The starting design was an 86-residue helical minibinder, set against a DUF4426 domain-containing protein from Pseudomonadota.

Target sequence: MKILFSSLLAISMLIGSSVQAQVPLLPDGETMLLTVFLKHDQTMNNSQRGELLEKTGFNDTFPPEGVEIVDHYVMMGIGQVIVLRMPPDHLRRVNVAIELGAWGAYQTEFYITYDLAEARRAAAAQ

Starting design: SEEERRKRRERLFREAKEVFRYILERRPEIFEDPERLKYLGKNFANEAYLQALAYGEVDEFFQEDAREEYRKAIIEVYKEWKERSQ

In silico complex, binder last:
Amino acid sequence: MKILFSSLLAISMLIGSSVQAQVPLLPDGETMLLTVFLKHDQTMNNSQRGELLEKTGFNDTFPPEGVEIVDHYVMMGIGQVIVLRMPPDHLRRVNVAIELGAWGAYQTEFYITYDLAEARRAAAAQ
Amino acid sequence: SEEERRKRRERLFREAKEVFRYILERRPEIFEDPERLKYLGKNFANEAYLQALAYGEVDEFFQEDAREEYRKAIIEVYKEWKERSQ
Repeated sequence: MKILFSSLLAISMLIGSSVQAQVPLLPDGETMLLTVFLKHDQTMNNSQRGELLEKTGFNDTFPPEGVEIVDHYVMMGIGQVIVLRMPPDHLRRVNVAIELGAWGAYQTEFYITYDLAEARRAAAAQ
Repeated sequence: SEEERRKRRERLFREAKEVFRYILERRPEIFEDPERLKYLGKNFANEAYLQALAYGEVDEFFQEDAREEYRKAIIEVYKEWKERSQ
């Protein structure tokens, strides 16, 4: 039973009977997609966030080497969303870069990401 | 194998504590909020889980147990750091 609860998010993304269940974690055999939410810390205004990021150098050091930014968006009123591509063992360097550079200014969440657009195109072509 | 999975989990756990000590030396102020300590433990457990997924080892990793184990370890590292920095 140990997988059912603590792994439900990731397992349900991999095992379901949907198109999502058909998309591999490593579509090229090497890299995965990860979505990072950088949500505004409610105790800090925009000026304070900017000062902290300048002090830590986050904008100059992110993404870490070996990690590609695939997409980067601002969500008005919430914060930023960054989609990253990297080998799975680079996840730690992403964590460290965000913890050193962005924590304090942002709260962060990480999610395994699957590219469903490719699966939808394949299904539409049938 | 089960032995390789166990060794990987032990390595990731040990390295997470080392990484946290590294972070503490540079940004100790952000951890004055105890909720950030708990969240950091969850992040390291989630990282370990995601790496296990990439290696096809998810059947062994019980994320609930790992989150608690990492949370306790992070709190212990922080307490040790505070005692040394008094």

Every pose and effect described here comes from structure prediction, and none was confirmed by experiment.

The binder lay mainly along a target helix. From the binder's first helix, Glu15 and Val19 met the target's Arg92, while Tyr22, Ile23 and Arg26 gathered around its Leu100. The binder's Arg27, Ile30 and Phe31 engaged the target's Trp103 in the loop beyond. The binder's third helix ran from Tyr39, beside the target's Thr108, through Glu47, paired with its Arg92, to Ala54 against its Pro88.

Each variant was compared with the parent sequence, the best design up to that point. Edited positions always belong to the binder.

With tyrosine in place of Asn43, the complex was likely looser than with the parent sequence. The asparagine, in the third helix, had only grazed the target's Asn95, Glu99, Trp103, Thr108 and Phe110. The variant had no reliable pose, suggesting that a large ring did not fit among these neighbours.

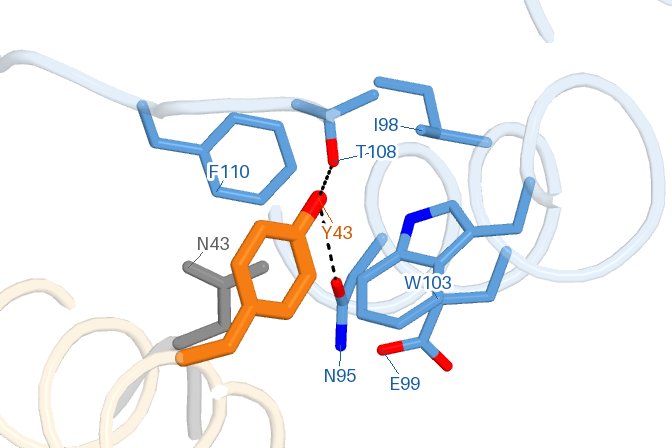
Tyrosine in place of Asn43 near the target's Asn95, Glu99 and Trp103, with the old side chain gray, the new one orange and target residues blue. Dashes in these pictures mark polar contacts in a single prediction; a bond that most other predictions lack is treated as absent in the text.

When tyrosine in place of Glu47 and glutamine in place of Glu60 were applied, contact with the target was expected to weaken. Glu47 had packed against the target's Leu91 and Arg92, forming a salt bridge to the arginine and a hydrogen bond to Asn95. Glu60, in a loop, had no lasting contact. No dependable pose emerged, and losing the charge pair was the likelier cause, though the edits were not separated.

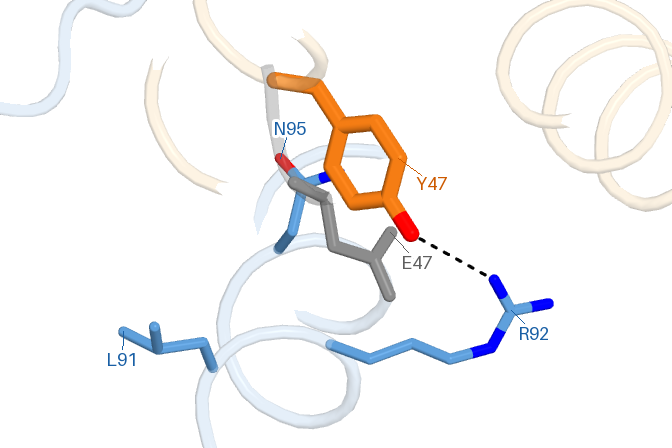
Tyrosine in place of Glu47, with the target's Leu91, Arg92 and Asn95.

Serine in place of Arg36 was tried with alanine in place of Gln51, and modelled binding dropped. In the third helix, Arg36 had formed a salt bridge with the target's Asp41, and Gln51 had brushed its Pro88 and Asp89. Either shortened side chain could have removed an anchor, and the variant could not be placed with confidence.

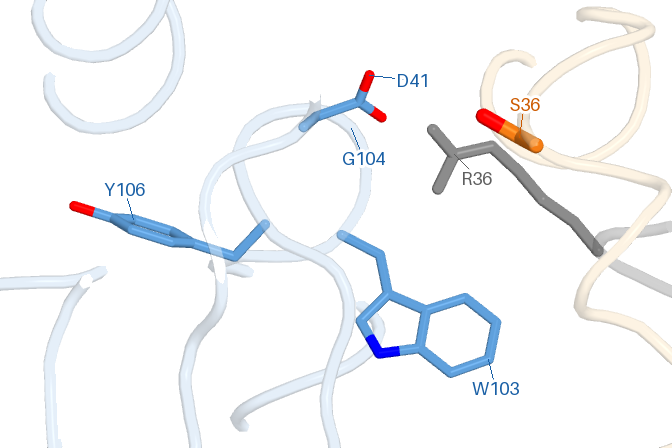
Serine in place of Arg36, laid onto the earlier pose, near the target's Asp41 and Trp103.

The next edit was lysine in place of Leu40, and the predicted hold on the target was looser. The leucine had rested against the target's Glu99 and Trp103. Lysine might in principle pair with the glutamate, but the pose became uncertain, suggesting that this spot suited a nonpolar side chain better than a charge.

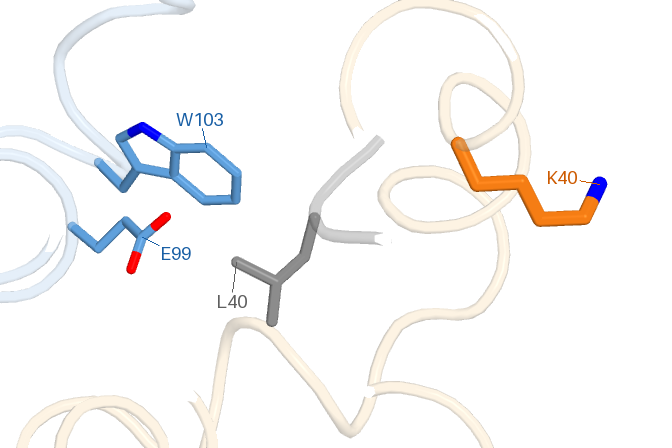
Lysine in place of Leu40, laid onto the earlier pose, with the target's Glu99 and Trp103.

With glutamate in place of Leu12, glutamine in place of Val19 and glutamine in place of Tyr49, computed affinity was about the same. Position 12 lost a faint contact with the target's Arg92, and position 49 stayed free. Position 19 traded packing on Arg92 for a hydrogen bond to the target's Glu99. As the pose shifted, the binder's Glu47 gained packing on Asn95 and its Leu40 left Glu99. Gains and losses apparently balanced, and the parent sequence was retained.

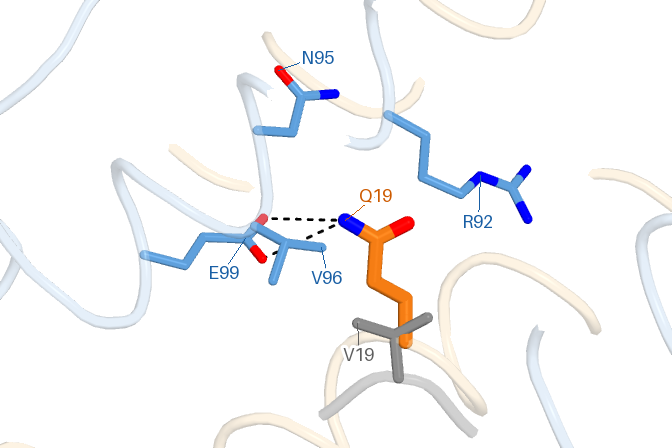
Glutamine in place of Val19, with the old binder laid onto the new pose, near the target's Arg92 and Glu99.

Introduced together, phenylalanine in place of Asn43, tyrosine in place of Leu50 and isoleucine in place of Glu60 impaired predicted binding. Leu50 had packed against the target's Leu91 and Ile112, while the other two residues had made little or no contact. No trustworthy pose remained. A second ring at position 43 fitted the idea of crowding, although the bulkier residue at 50 could also have interfered.

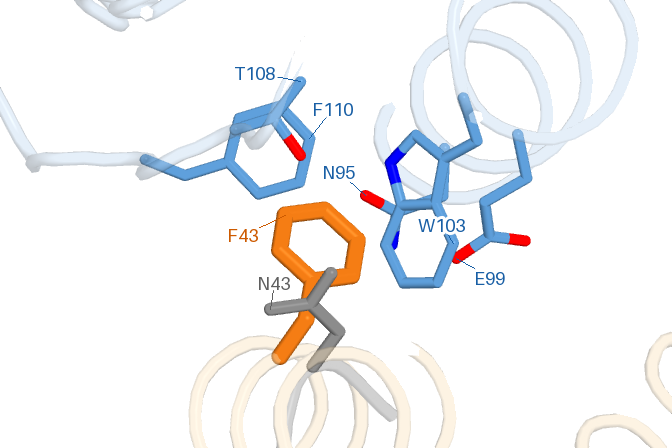
Phenylalanine in place of Asn43, laid onto the earlier pose, near the target's Asn95, Glu99 and Phe110.

The complex bearing threonine in place of Ile23 and phenylalanine in place of Tyr49 was likely looser than that of the parent sequence. Ile23 had lain against the target's Glu99 and Leu100, whereas Tyr49 had no steady partner. The pose was unresolved. Smaller and more polar, threonine may have covered Leu100 poorly, though an indirect effect of the other edit remained possible.

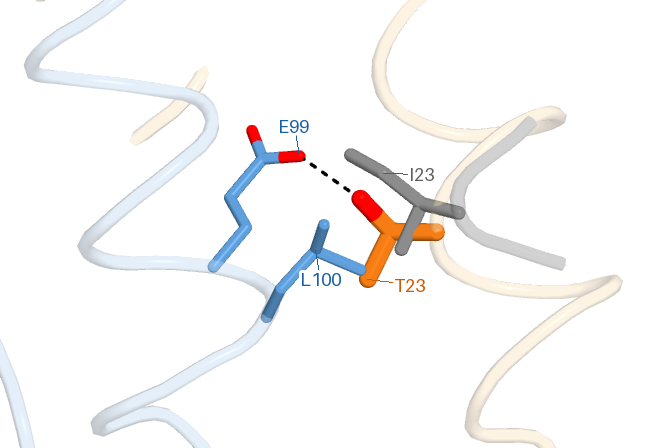
Threonine in place of Ile23, with the target's Glu99 and Leu100.

When isoleucine in place of Val58 was applied, contact with the target was expected to persist essentially unchanged. Neither side chain at this loop position touched the target consistently, so the extra carbon presumably had little to act on. The edit was not kept.

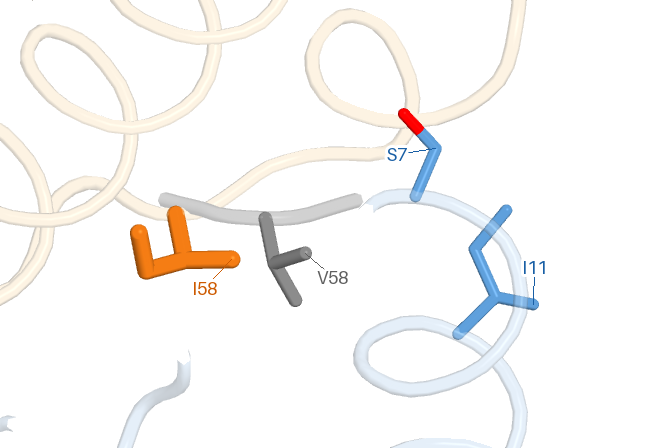
Isoleucine in place of Val58, with the target's Ser7 and Ile11.

Valine in place of Ile74 was tried, and modelled binding rose sharply. Neither residue at this fourth-helix position made steady contact with the target, but the interface rearranged. The binder's Tyr39 gained a hydrogen bond to the target's Thr108, Asn43 gained one to Asn95, and Phe44 settled against Arg92. The binder's Glu15, Ile23 and Phe31 lost their respective contacts with Arg92, Glu99 and Trp103. The smaller side chain may have let the helices seat differently, but the contacts did not reveal how. This variant became the parent sequence.

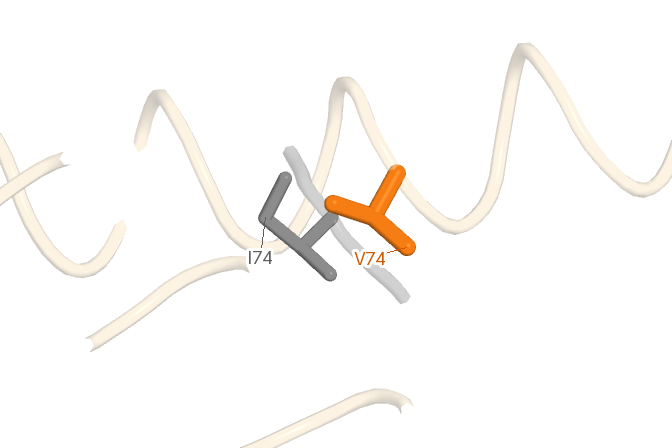
Valine in place of Ile74, with no target residue close enough to be drawn.

The next variant carried histidine in place of Asn43 and phenylalanine in place of Tyr55, and its predicted hold was much looser. Histidine preserved the asparagine's hydrogen bonds to the target's Asn95 and Glu99 and added packing on Trp103 and Phe110. Position 55, in the third helix, lost its contact with the target's Pro88. The pose shifted, restoring some starting contacts but drawing the binder's Arg27 and Leu40 off Glu99 and its Arg36 off Trp103. Either the ring at 43 or the missing hydroxyl at 55 could have been responsible.

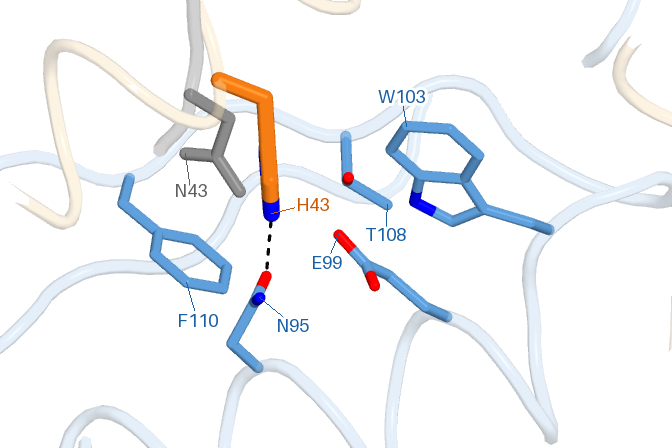
Histidine in place of Asn43, with the old binder laid onto the new pose, near the target's Asn95, Glu99, Trp103 and Phe110.

With tyrosine in place of Ala16 and phenylalanine in place of Arg36, computed affinity was far lower. Position 16, in the first helix, still only skimmed the target's Arg92. Phe36 kept the arginine's packing on the target's Trp103 and added Glu99. The binder's Glu15 regained its salt bridge, but its Phe44 left Arg92 and its Leu53 left the target's Leu25. Removing a positive charge beside Glu99 may have been costly, as may the added bulk at 16.

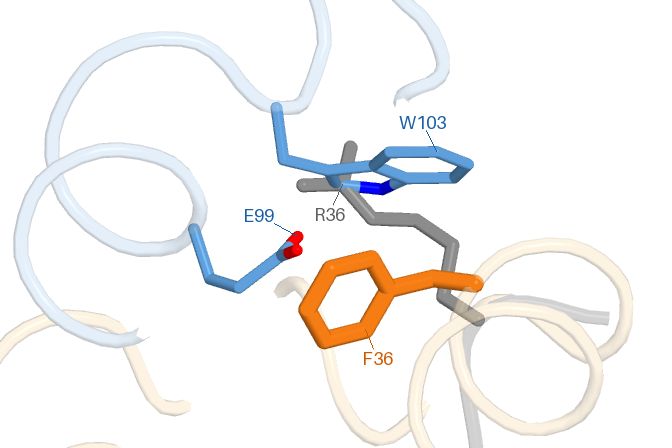
Phenylalanine in place of Arg36, with the old binder laid onto the new pose, beside the target's Glu99 and Trp103.

When introduced alone, asparagine in place of Tyr39 greatly impaired predicted binding. The tyrosine had packed on the target's Glu99 and hydrogen-bonded to both the backbone and side chain of Thr108. Asparagine made no lasting contact, and the binder's Asn43 and Leu50 also lost their links to Asn95 and Phe110, respectively. The short amide seemed a poor substitute for the ring in this setting.

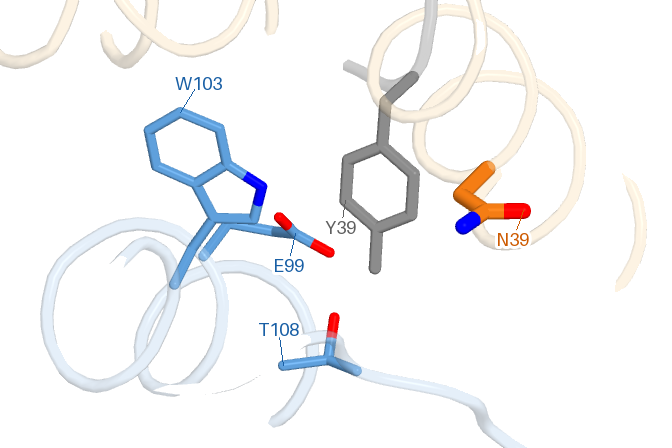
Asparagine in place of Tyr39, with the target's Glu99, Trp103 and Thr108.

The complex bearing serine in place of Arg27 and tryptophan in place of Glu47 was likely far looser than that of the parent sequence. From its loop, Arg27 had hydrogen-bonded to the backbone of the target's Glu99 and Trp103 and packed on Leu100. Serine lacks that reach, and tryptophan cannot reproduce the glutamate's salt bridge to the target's Arg92. No credible pose was found, and either loss might have sufficed.

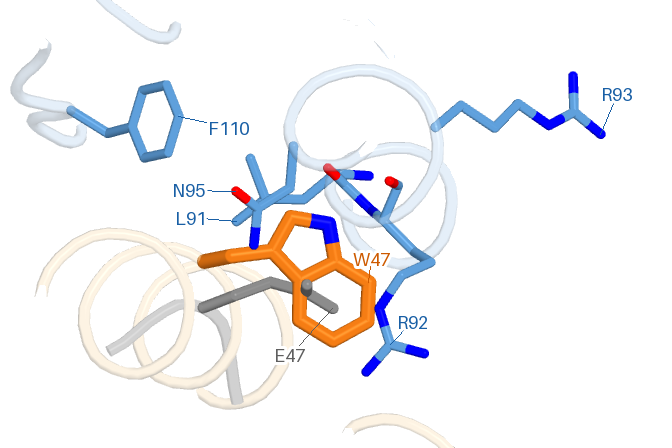
Tryptophan in place of Glu47, laid onto the earlier pose, near the target's Leu91, Arg92 and Asn95.

When glutamine in place of Glu47 was applied, contact with the target was expected to weaken greatly. Glutamine packed on the target's Asn95 and Phe110, but gave up the salt bridge to Arg92, the hydrogen bond to Asn95 and the packing on Leu91 and Arg92. The binder's Tyr39 also lost a hydrogen bond to Thr108. Because the two side chains are almost the same size, this single edit pointed to the negative charge as what mattered.

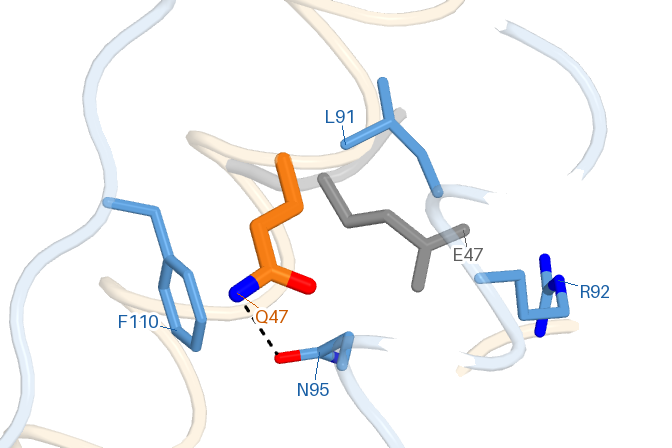
Glutamine in place of Glu47, with the target's Leu91, Arg92, Asn95 and Phe110.

Histidine in place of Tyr39 was tried with lysine in place of Leu53, and modelled binding rose. Histidine lost the hydrogen bonds to the target's Thr108 and only grazed Glu99, while lysine gave up the leucine's packing on its Leu25 and Ile112. Elsewhere, the binder's Ile23 gained packing on Glu99, Glu47 on Asn95 and Ala54 on Leu25, while Leu50 left Phe110. The edited residues' own contacts did not explain the gain, but the Thr108 bonds were evidently dispensable here. Both edits passed into the parent sequence.

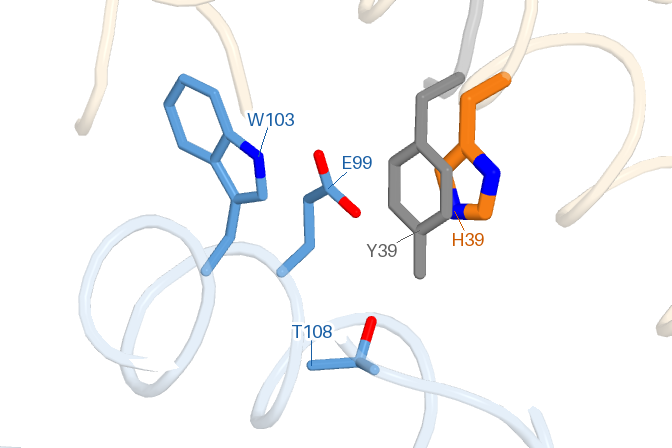
Histidine in place of Tyr39, with the target's Glu99, Trp103 and Thr108.

The next edits were asparagine in place of Asp33, tyrosine in place of Phe44 and isoleucine in place of Leu50, and the predicted hold was tighter. Loop residue 33 went from brushing the target's Trp103 to packing on it. Phe44 had packed on the target's Arg92, Asn95 and Val96. Tyrosine kept the first two contacts and added hydrogen bonds involving Arg92, the Asn95 backbone and Glu99, as suits a ring with a polar tip. Ile50 extended the leucine's contact with the target's Ile112 to Met32 and Leu91, a nonpolar patch. Any of the three could have contributed, and all were carried forward.

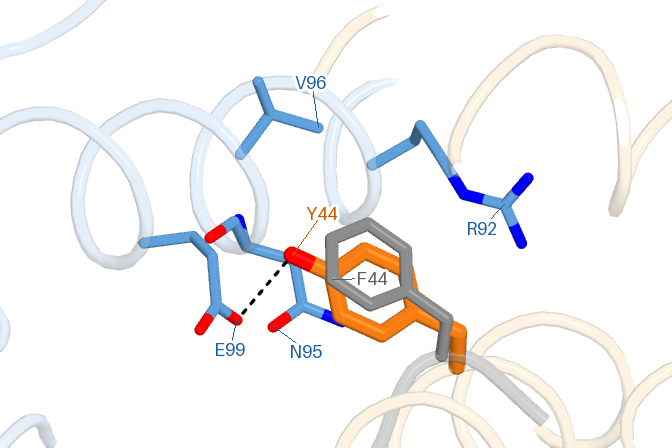
Tyrosine in place of Phe44, with the target's Arg92, Asn95, Val96 and Glu99.

With phenylalanine in place of Gln51 and arginine in place of Tyr70, computed affinity was much lower. Gln51 had packed against the target's Pro88 and Asp89, and Tyr70, in the fourth helix, had packed on and hydrogen-bonded to its Arg92. The variant lacked a reliable pose. Arg70 may have repelled the target's arginine, or the ring at 51 may have crowded its neighbours.

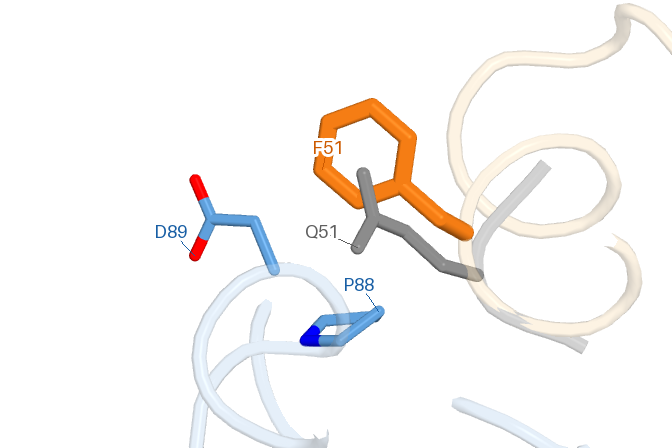
Phenylalanine in place of Gln51, laid onto the earlier pose, with the target's Pro88 and Asp89.

Introduced into this binder, aspartate in place of Tyr55 severely impaired predicted binding. The tyrosine had packed on the target's Pro88 and Asp89 and hydrogen-bonded to the Asp89 backbone. Aspartate made no steady contact, probably being too short and perhaps repelled by Asp89. Despite new contacts from the binder's His39 and Glu47, its Tyr44 came away from Arg92 and its Ala54 from the target's Leu26.

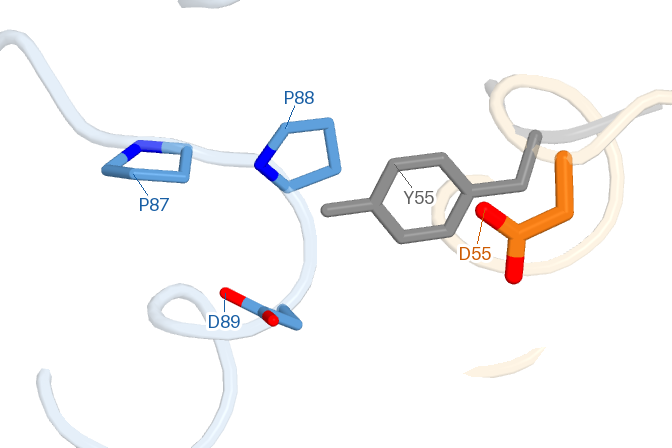
Aspartate in place of Tyr55, with the target's Pro87, Pro88 and Asp89.

The best design overall therefore carried Asn33, His39, Tyr44, Ile50, Lys53 and Val74. It had a confidently modelled interface and was predicted to bind far better than the starting design.

Final design: SEEERRKRRERLFREAKEVFRYILERRPEIFENPERLKHLGKNYANEAYIQAKAYGEVDEFFQEDAREEYRKAVIEVYKEWKERSQ

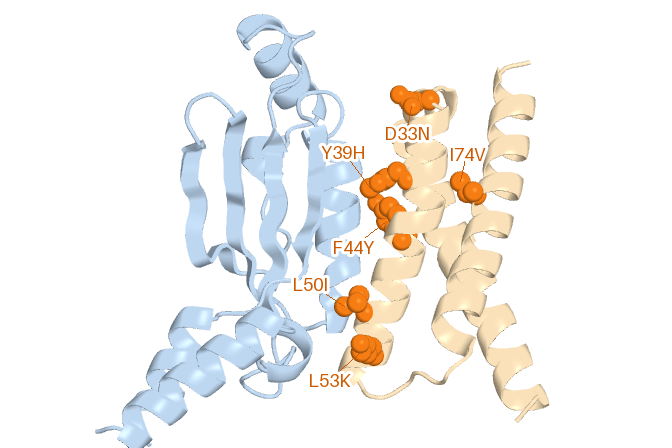
The whole final complex, with the target pale blue, the binder pale orange and side chains that differ from the start as orange spheres.

The predictions favored a binder that surrounded the target's Arg92, most clearly with a negatively charged glutamate at binder position 47, joined by tyrosines at 44 and 70. Beside the target's Asn95 they favored a small hydrogen-bonding asparagine at 43, and at its Pro88 and Asp89, glutamine at 51 and tyrosine at 55. Aliphatic side chains suited position 23 against the target's Leu100, 40 against its Glu99, and 50 against its Met32, Leu91 and Ile112. Arginines at 27 and 36 supplied long, positive side chains around the target's Glu99 and Trp103. Away from the interface, valine was strongly preferred to isoleucine at 74.

Single edits argued against neutralizing Glu47 and against tyrosine at 43, lysine at 40, asparagine at 39 and aspartate at 55. Rings at 36, 47, 50 and 51, and arginine at 70, were disfavored only in combination with other edits, so those cautions were less certain.